# Editing a helical minibinder against a PadR-type transcription regulator

A tyrosine on one of the target's helices was the landmark of this site, with a proline and a second tyrosine to one side and a pair of arginines on a nearby strand. The target was a bacterial protein containing the N-terminal domain of a PadR transcription regulator, and the binder was an 83-residue minibinder. All structures and binding outcomes described here were computed, not measured.

Target sequence: MRTAVLAVVADGPRHGYEIIQEITGRSGGQWKPSPGSVYPMLSQLEDEGLVRSEQTEGRRVVHLTEEGTRHVEEHRAELDAVWAPFAEDAEAAESDPATGLVTELGRLAAAARQVAEAGSEAQVASATEALTEARKALYRLLAE

Starting binder: SEELERLEEEARREYLREFAKQQRVLQRVDRRWRRDEERMSEEEKERLFQIADEAMERVSRKKRRFLRYRRERRRERARERRR

Predicted structure:
């Protein structure tokens, strides 16, 4: 979560609700942080000197400090990578078999989420069985 | 000194009491968010977030006071050892 919060604030000042929306949006809905987790993280980052907050019209807007900016620049690759578990890249999948595997995992996660949110009990049970069998099959491959 | 030790301990107790109190506030905020977020107006969401923000600000103030005394006491101990 810390890395994701920094990545969002690095793109521009945000208040806590906007940070939640950005993480939710950039993760395709797969990661929906709560106010009870985001606000303590912002407080911790401020204590570390990486962010500061300003009160504007009853809202607290969070900015990077100079130290925060240096931290982001030094850890650019780590910040960019925080979204990788949620990303899909069909062109990368064609050029690298391991990237194709990771992309398919992302698509599977999205499909499972749709079944969990909109599926019947029977559909949820069937999806759970399918995922269990897929997990077992992957471990069997590694044992060969 | 004994006075600095007492001030640090008092500040530590105040911080820990405030932390516990505001953790309960944040737990209530999260229960409301999980239950109702899809039905909440933007104004209701903003009020809920303001409650969480104020909770963390209260904890932060007490934490800074405690850490200030702890730093002062550590500097005092360091000076005494060099003698």
């Amino acid at each position: 979560m810390r890395t994701a919060v920094l990545a969002v604030v690095a793109d521009g000042p945000r208040h806590g609700y906007e940070i939640i929306q950005e993480i939710t949006g950039r993760s395709g809905g797969q990661w929906k942080p709560s106010p009870g987790s985001v606000y303590p993280m912002l407080s911790q980052l401020e204590d570390e000197g990486l962010v500061r907050s300003e009160q504007t019209e009853g809202r607290r807007v969070v900015h990077l400090t100079e130290e925060g900016t240096r931290h982001v620049e030094e850890h650019r690759a780590e910040l960019d990578a925080v979204w990788a578990p949620f990303a899909e890249d069909a062109e990368a999948a064609e050029s690298d078999p391991a990237t194709g595997l990771v992309t398919e995992l992302g698509r599977l996660a999205a499909a499972a989420r749709q079944v969990a949110e909109a599926g019947s009990e029977a559909q949820v049970a069937s999806a759970t069985e399918a995922l269990t069998e897929a997990r077992k099959a992957l471990y069997r491959l590694l044992a060969e | 000194s004994e006075e600095l030790e007492r001030l640090e301990e008092e500040a530590r107790r105040e911080y820990l009491r405030e932390f516990a109190k505001q953790q309960r506030v944040l737990q209530r905020v999260d229960r409301r968010w999980r239950r109702d977020e899809e039905r909440m107006s933007e104004e209701e969401k903003e009020r809920l977030f303001q409650i969480a923000d104020e909770a963390m600000e209260r904890v932060s103030r007490k934490k800074r006071r405690f850490l200030r005394y702890r730093r002062e006491r550590r500097r005092e101990r360091a000076r005494e050892r060099r003698r």

The landmark, target Tyr39, met Phe49, Ala52, Asp53 and Met56 on the binder's second helix. The binder's first helix lay across target Ser34, Pro35 and Gly36. Each candidate was made from the best design so far and compared with it.

## Glutamate 5 to alanine

In the glutamate 5 to alanine candidate, predicted recognition of the target was about equal to that of the starting design. Neither side chain at this early position in the first helix held a steady target contact. A salt bridge appeared between binder Glu57 and target Arg60 without evident benefit, and the edit was not kept.

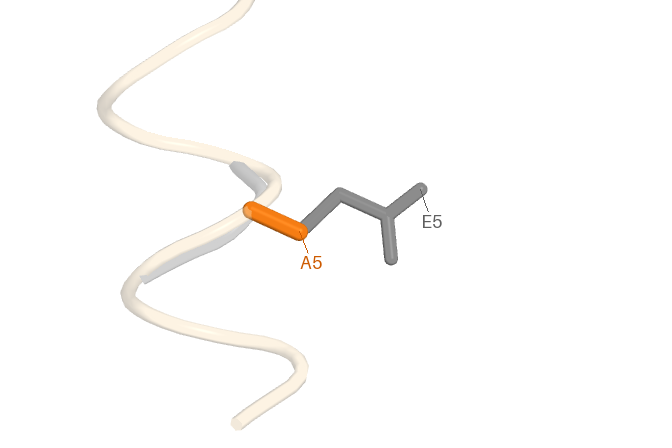
Glutamate 5 to alanine, with the old side chain gray and the new one orange; target residues, blue in other close-ups, are too distant to draw. These views use one predicted model apiece and draw its polar contacts as dashes; the text counts only contacts that most of the models share.

## Aspartate 30 to methionine

When aspartate 30 to methionine was applied, modelled binding stayed about flat. The aspartate, on the first helix, had hydrogen-bonded to target Ser34 and the Gly36 backbone, whereas methionine only grazed Pro35 and Gly36. The binder shifted, and its Asp53 exchanged a salt bridge with target Arg60 for hydrogen bonds to Tyr39 and the Arg60 backbone. That rearrangement may have offset the loss. Aspartate stayed.

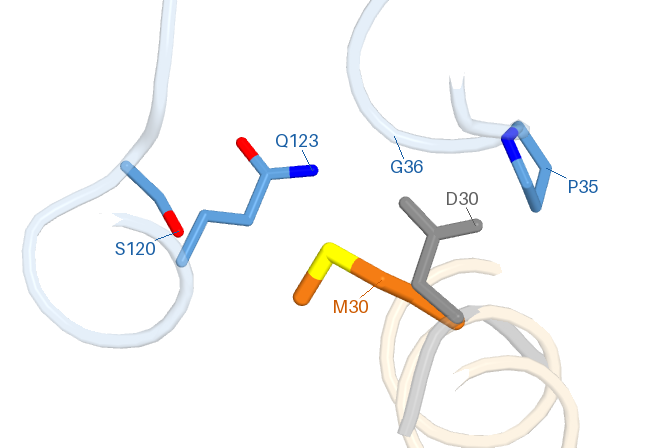
Aspartate 30 to methionine, with target Pro35, Gly36, Ser120 and Gln123.

## Lysine 63 to alanine

The predicted effect of lysine 63 to alanine on binding was negative. This second-helix lysine had formed a salt bridge with target Asp47, for which alanine has neither the charge nor the reach. The candidate could not be placed reliably, so blaming the lost bridge is an inference. Lysine was retained.

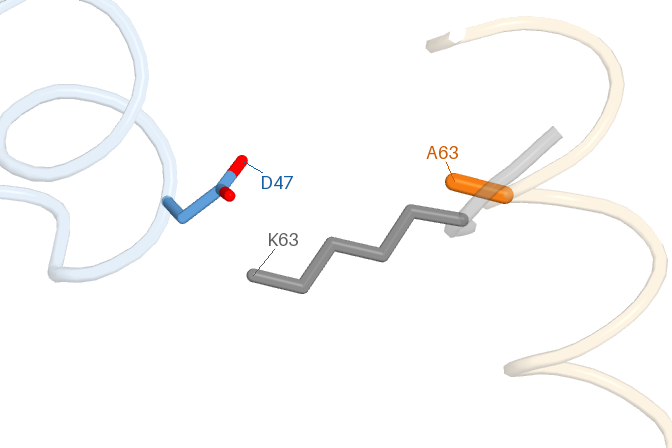
Lysine 63 to alanine, overlaid on the earlier pose beside target Asp47.

## Glutamine 27 to glutamate and aspartate 30 to glutamate

With glutamine 27 to glutamate and aspartate 30 to glutamate, predicted affinity improved over the best design so far. On the first helix, Gln27 had lacked a steady partner, and Glu27 just brushed target Arg107. Glu30 preserved the hydrogen bonds to target Ser34 and the Gly36 backbone with a side chain one methylene longer.

Elsewhere, binder Asp53 gained a hydrogen bond to target Tyr39, binder Glu57 replaced it as the salt-bridge partner of target Arg60, and binder Met56 settled against that arginine. Packing against target Pro40 was lost. The extra reach may have let the helices seat better, but neither edit can be credited alone. Both were carried forward.

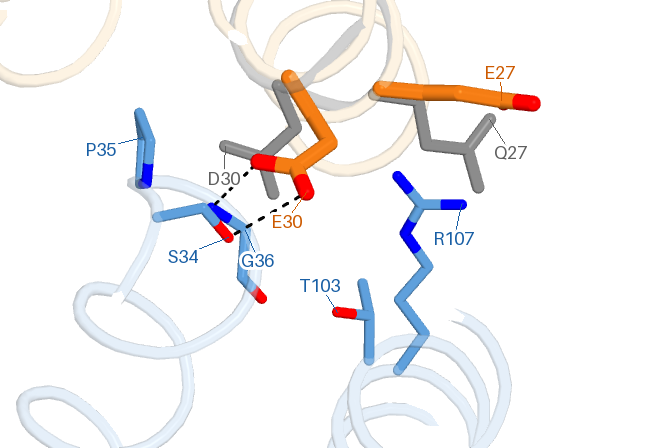
Glutamine 27 to glutamate and aspartate 30 to glutamate, with target Ser34, Pro35, Gly36, Thr103 and Arg107.

## Tryptophan 33 to phenylalanine

When tryptophan 33 to phenylalanine was introduced, computed binding was greatly weakened. From the first helix, the indole had covered target Tyr17, Ser34 and Pro35, while the smaller ring only skimmed Gln21. Binder Val29 also left target Pro35, and binder Glu30 lost its hydrogen bonds, suggesting that tryptophan held this whole stretch in register. New contacts from binder Phe19 and Gln23 did not compensate, and the edit was dropped.

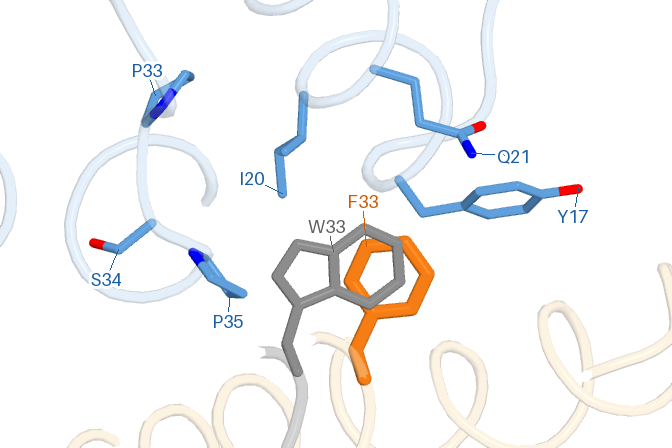
Tryptophan 33 to phenylalanine, with target Tyr17, Gln21, Ser34 and Pro35 among the residues drawn.

## Valine 29 to tyrosine

In the valine 29 to tyrosine candidate, predicted recognition was far poorer than in the best design so far. Valine had rested on target Pro35 from the first helix, and with tyrosine no dependable arrangement emerged. The large ring probably did not fit that space, and valine stayed.

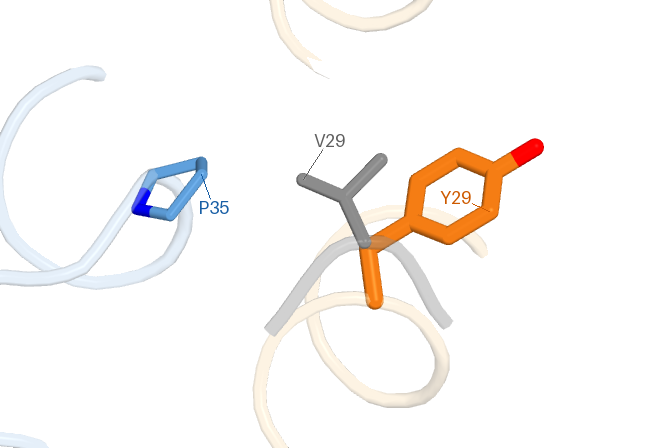
Valine 29 to tyrosine, beside target Pro35.

## Arginine 34 to histidine and phenylalanine 49 to leucine

Once arginine 34 to histidine and phenylalanine 49 to leucine were applied, modelled binding went down. Binder position 34, on the first helix, made only glancing contacts before and after. Phe49 had nestled among target Gly16, Tyr17, Ile20, Pro35 and Tyr39, of which leucine reached only Tyr17 and Pro35. Underfilling this hydrophobic patch seems the likelier cause, although the edits were not separated. Neither was kept.

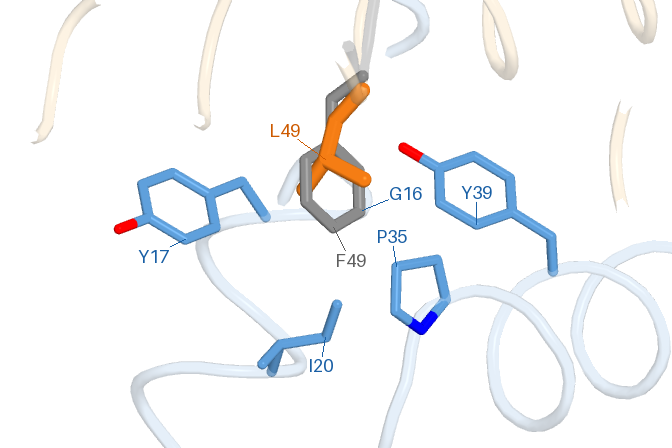
Phenylalanine 49 to leucine, with target Gly16, Tyr17, Ile20, Pro35 and Tyr39.

## Valine 29 to isoleucine

Predicted binding with valine 29 to isoleucine held. Isoleucine, also beta-branched, lay against target Pro35 as valine had, so there was apparently room for an extra carbon. A hydrogen bond from binder Arg12 to the backbone of target Ala118 disappeared without clear cost. The edit was not adopted.

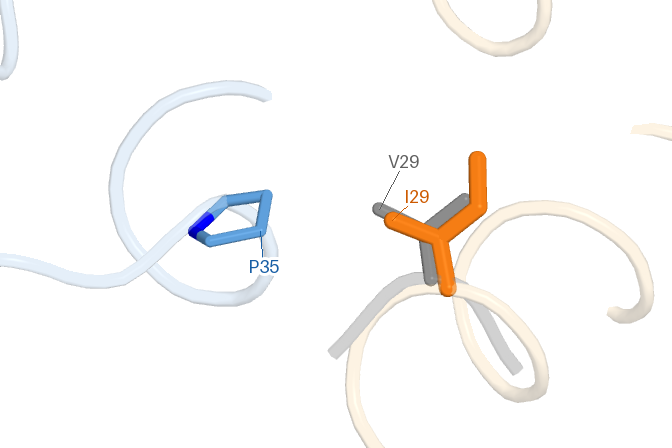
Valine 29 to isoleucine, beside target Pro35.

## Phenylalanine 19 to methionine and glutamate 30 to lysine

The computed effect of phenylalanine 19 to methionine with glutamate 30 to lysine was strongly negative. On the first helix, Phe19 had leaned on target Gln114, and Glu30 had hydrogen-bonded to target Ser34 and Gly36. Lysine cannot accept hydrogen bonds as a carboxylate does, which offers one explanation. With paired edits and no trustworthy pose, however, the cause remained open. Both were discarded.

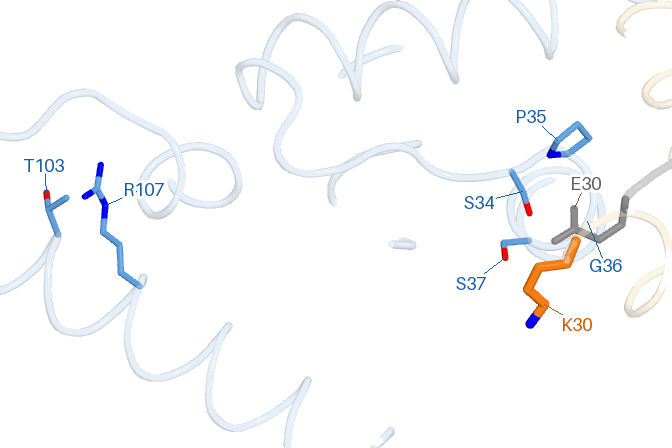
Glutamate 30 to lysine, with target Ser34, Pro35, Gly36, Ser37, Thr103 and Arg107.

## Glutamate 57 to tryptophan

For glutamate 57 to tryptophan, predicted affinity declined from the best design so far. This second-helix glutamate had formed a salt bridge with target Arg60. Tryptophan still lay against the arginine, but that contact apparently did not replace a complementary charge. Glutamate was retained.

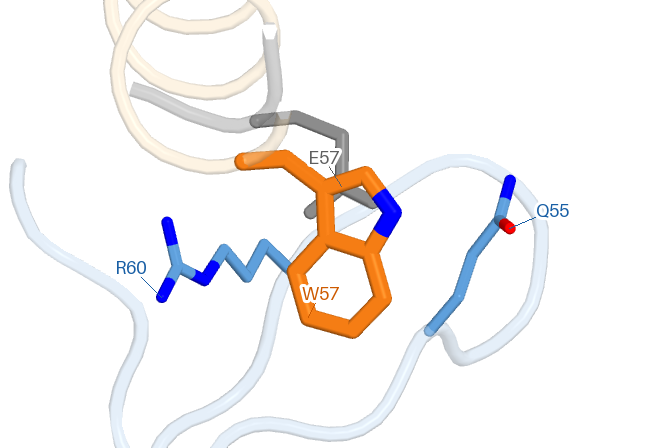
Glutamate 57 to tryptophan, with target Gln55 and Arg60.

## Glutamate 42 to tyrosine and methionine 56 to isoleucine

Introducing glutamate 42 to tyrosine and methionine 56 to isoleucine severely weakened modelled binding. On the second helix, Glu42 had hydrogen-bonded to target Tyr17, and Met56 had fitted against target Tyr39 and Arg60. The candidate's placement was too uncertain to read new contacts. Either a bulky ring near Tyr17 or a branched replacement for flexible methionine could have been responsible, and neither edit was kept.

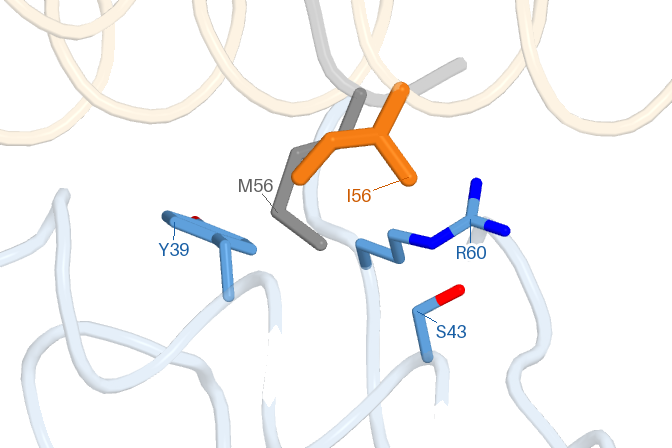
Methionine 56 to isoleucine, with target Tyr39, Ser43 and Arg60.

## Lysine 63 to phenylalanine

Predicted binding with lysine 63 to phenylalanine worsened sharply. In the best design so far, the lysine paired with both Asp47 and Glu117 of the target. A nonpolar ring would be expected to suit those carboxylates poorly, although there was no reliable pose to confirm this. The edit was rejected.

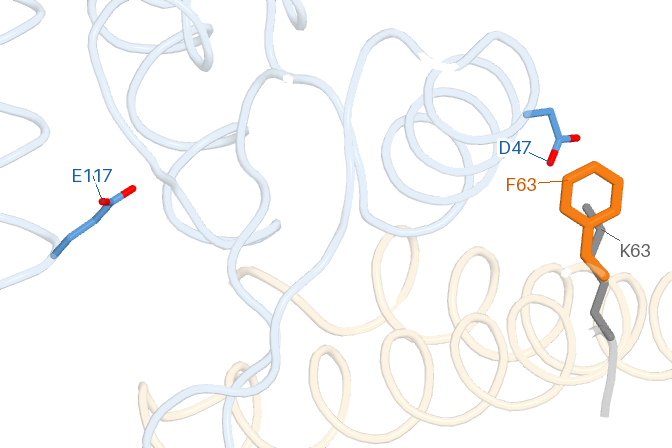
Lysine 63 to phenylalanine, with target Asp47 and Glu117.

## Glutamate 30 to threonine and glutamate 42 to tryptophan

In the candidate carrying glutamate 30 to threonine and glutamate 42 to tryptophan, predicted recognition was much poorer. Threonine kept the hydrogen bond to the target's Gly36 backbone but merely touched Ser34. Tryptophan likewise replaced a hydrogen bond to target Tyr17 with packing. Binder Trp33 and Met56 also lost contact with target Ser34 and Arg60, respectively. The missing polar bonds plausibly mattered, though each edit's share is unknown. Both glutamates stayed.

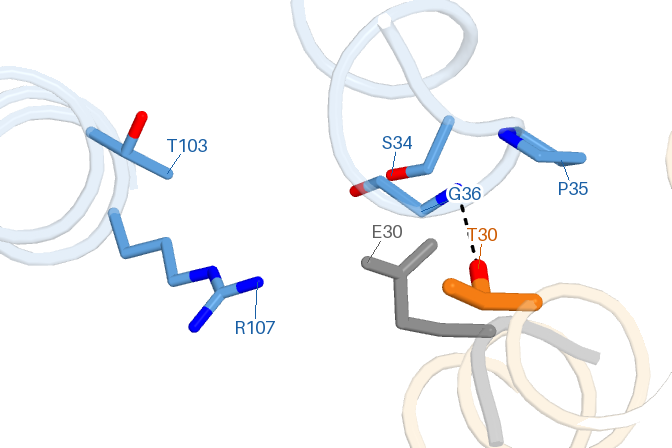
Glutamate 30 to threonine, with target Ser34, Pro35, Gly36, Thr103 and Arg107.

## Glutamate 46 to asparagine

When glutamate 46 to asparagine was applied, computed binding went up. The glutamate, on the second helix, had formed a salt bridge with target Arg59. Asparagine hydrogen-bonded to the same arginine while packing against both it and target Tyr17. The shorter, neutral amide seems to have fitted more snugly, enough to outweigh the lost charge pairing. This edit was carried forward.

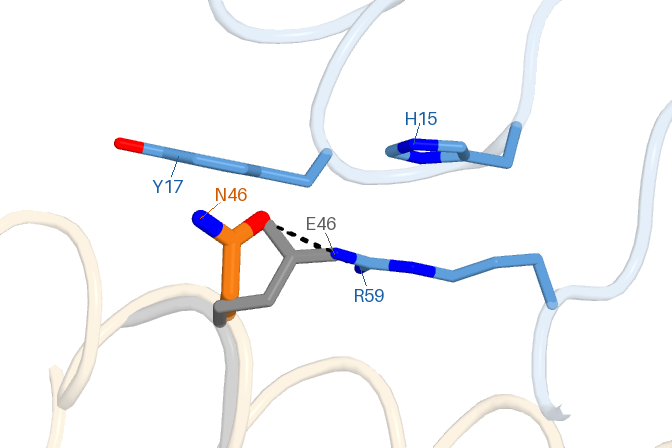
Glutamate 46 to asparagine, with target His15, Tyr17 and Arg59.

## Lysine 63 to tyrosine

The predicted effect of lysine 63 to tyrosine was strongly negative. No convincing complex emerged once the salt bridges to target Asp47 and Glu117 were removed. Together with the alanine and phenylalanine results, this suggested that the position needed positive charge, for which a hydroxyl was no substitute. Lysine remained.

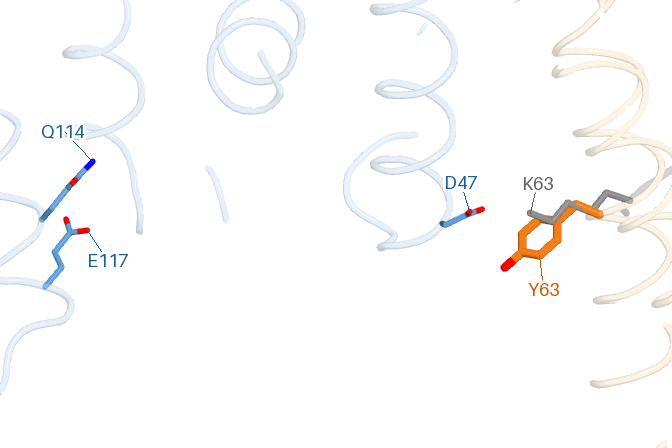
Lysine 63 to tyrosine, with target Asp47, Gln114 and Glu117.

## Glutamate 30 to tyrosine

With glutamate 30 to tyrosine, predicted affinity fell far below that of the best design so far. The carboxylate that bonded to target Ser34 and Gly36 was gone, and the binder could not be positioned with confidence. Since flexible methionine had been tolerated here in the starting design, the ring's rigid bulk may have mattered as well as the lost bonds. The edit was dropped.

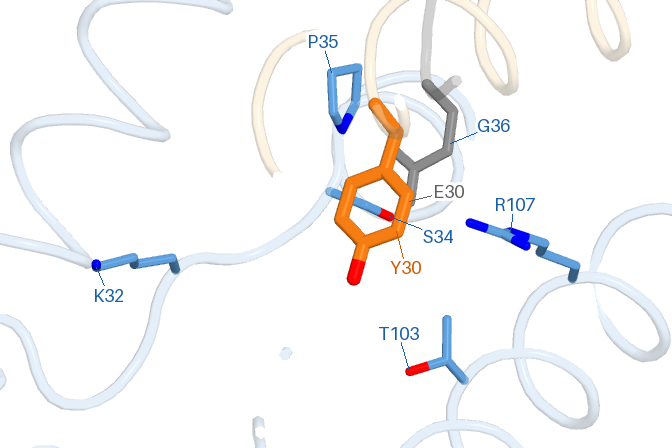
Glutamate 30 to tyrosine, with target Lys32, Ser34, Pro35, Gly36, Thr103 and Arg107.

## Glutamine 50 to alanine

When glutamine 50 to alanine was introduced, modelled binding was greatly weakened. This second-helix glutamine had only brushed target Glu57, Gly58 and Arg59, and alanine made no lasting contact. Over on the first helix, binder Glu30 lost its hydrogen bonds, and binder Leu26 moved from target Tyr39 to Gly36. The effect may therefore have been indirect, as the local contacts do not explain its size. Glutamine was retained.

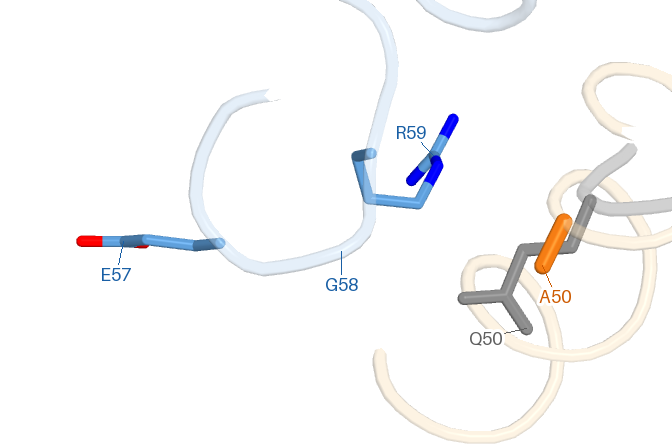
Glutamine 50 to alanine, with target Glu57, Gly58 and Arg59.

## Arginine 24 to glutamate and isoleucine 51 to threonine

Predicted binding with arginine 24 to glutamate and isoleucine 51 to threonine improved. Neither position 24 on the first helix nor position 51 on the second had a steady target contact before or after, so the contacts offer no explanation. A change in the binder's overall charge or helix packing is possible, but neither edit was tested alone. Both were carried forward.

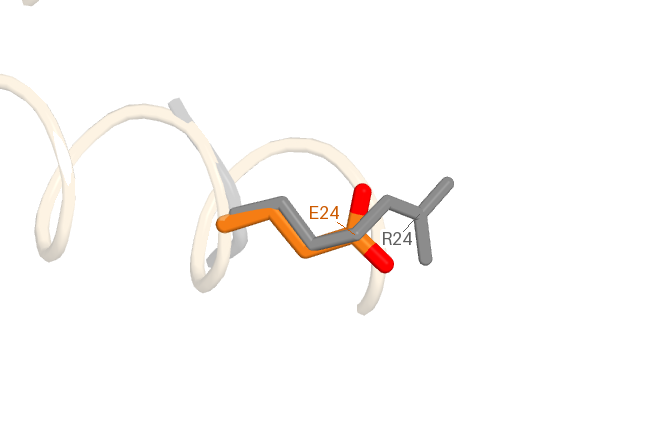
Arginine 24 to glutamate, with no target residue near enough to draw.

## The resulting design and what the target wants

The best design overall combined arginine 24 to glutamate, glutamine 27 to glutamate, aspartate 30 to glutamate, glutamate 46 to asparagine and isoleucine 51 to threonine. Its predicted binding was far better than that of the starting design, and its interface was modelled with confidence.

Final binder: SEELERLEEEARREYLREFAKQQEVLERVERRWRRDEERMSEEEKNRLFQTADEAMERVSRKKRRFLRYRRERRRERARERRR

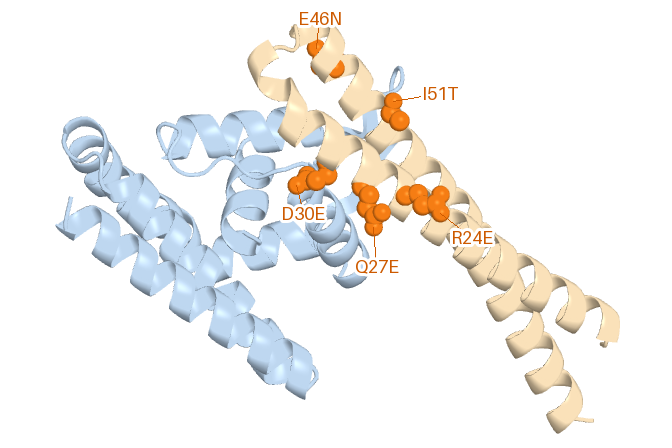
The whole final complex, with the target pale blue, the binder pale orange and side chains that differ from the start as orange spheres.

The predictions favor a binder that covers target Tyr17, Pro35 and Tyr39 with a well-fitted hydrophobic core. On the binder, that means tryptophan at 33, a compact valine or isoleucine at 29, and probably phenylalanine at 49 and methionine at 56, although those last two were changed only in paired edits. Binder Leu26, Ala52 and Asp53 also met target Tyr39 but were never varied.

Around that core, the predictions favor matched polar groups. Binder Glu30 hydrogen-bonds to target Ser34 and the Gly36 backbone, and binder Glu42, on less certain evidence of its value, to target Tyr17. Binder Asn46 and Gln50 suit the surface around target Arg59, while binder Glu57 and Lys63 supply the opposite charges for target Arg60 and Asp47.

The predictions argue against aromatic rings at binder positions 29, 30, 57 and 63, a smaller ring at 33, and alanine at 50 or 63. They favor large hydrophobic side chains where the target has a patch for them to fill, and amides or complementary charges along its polar rim.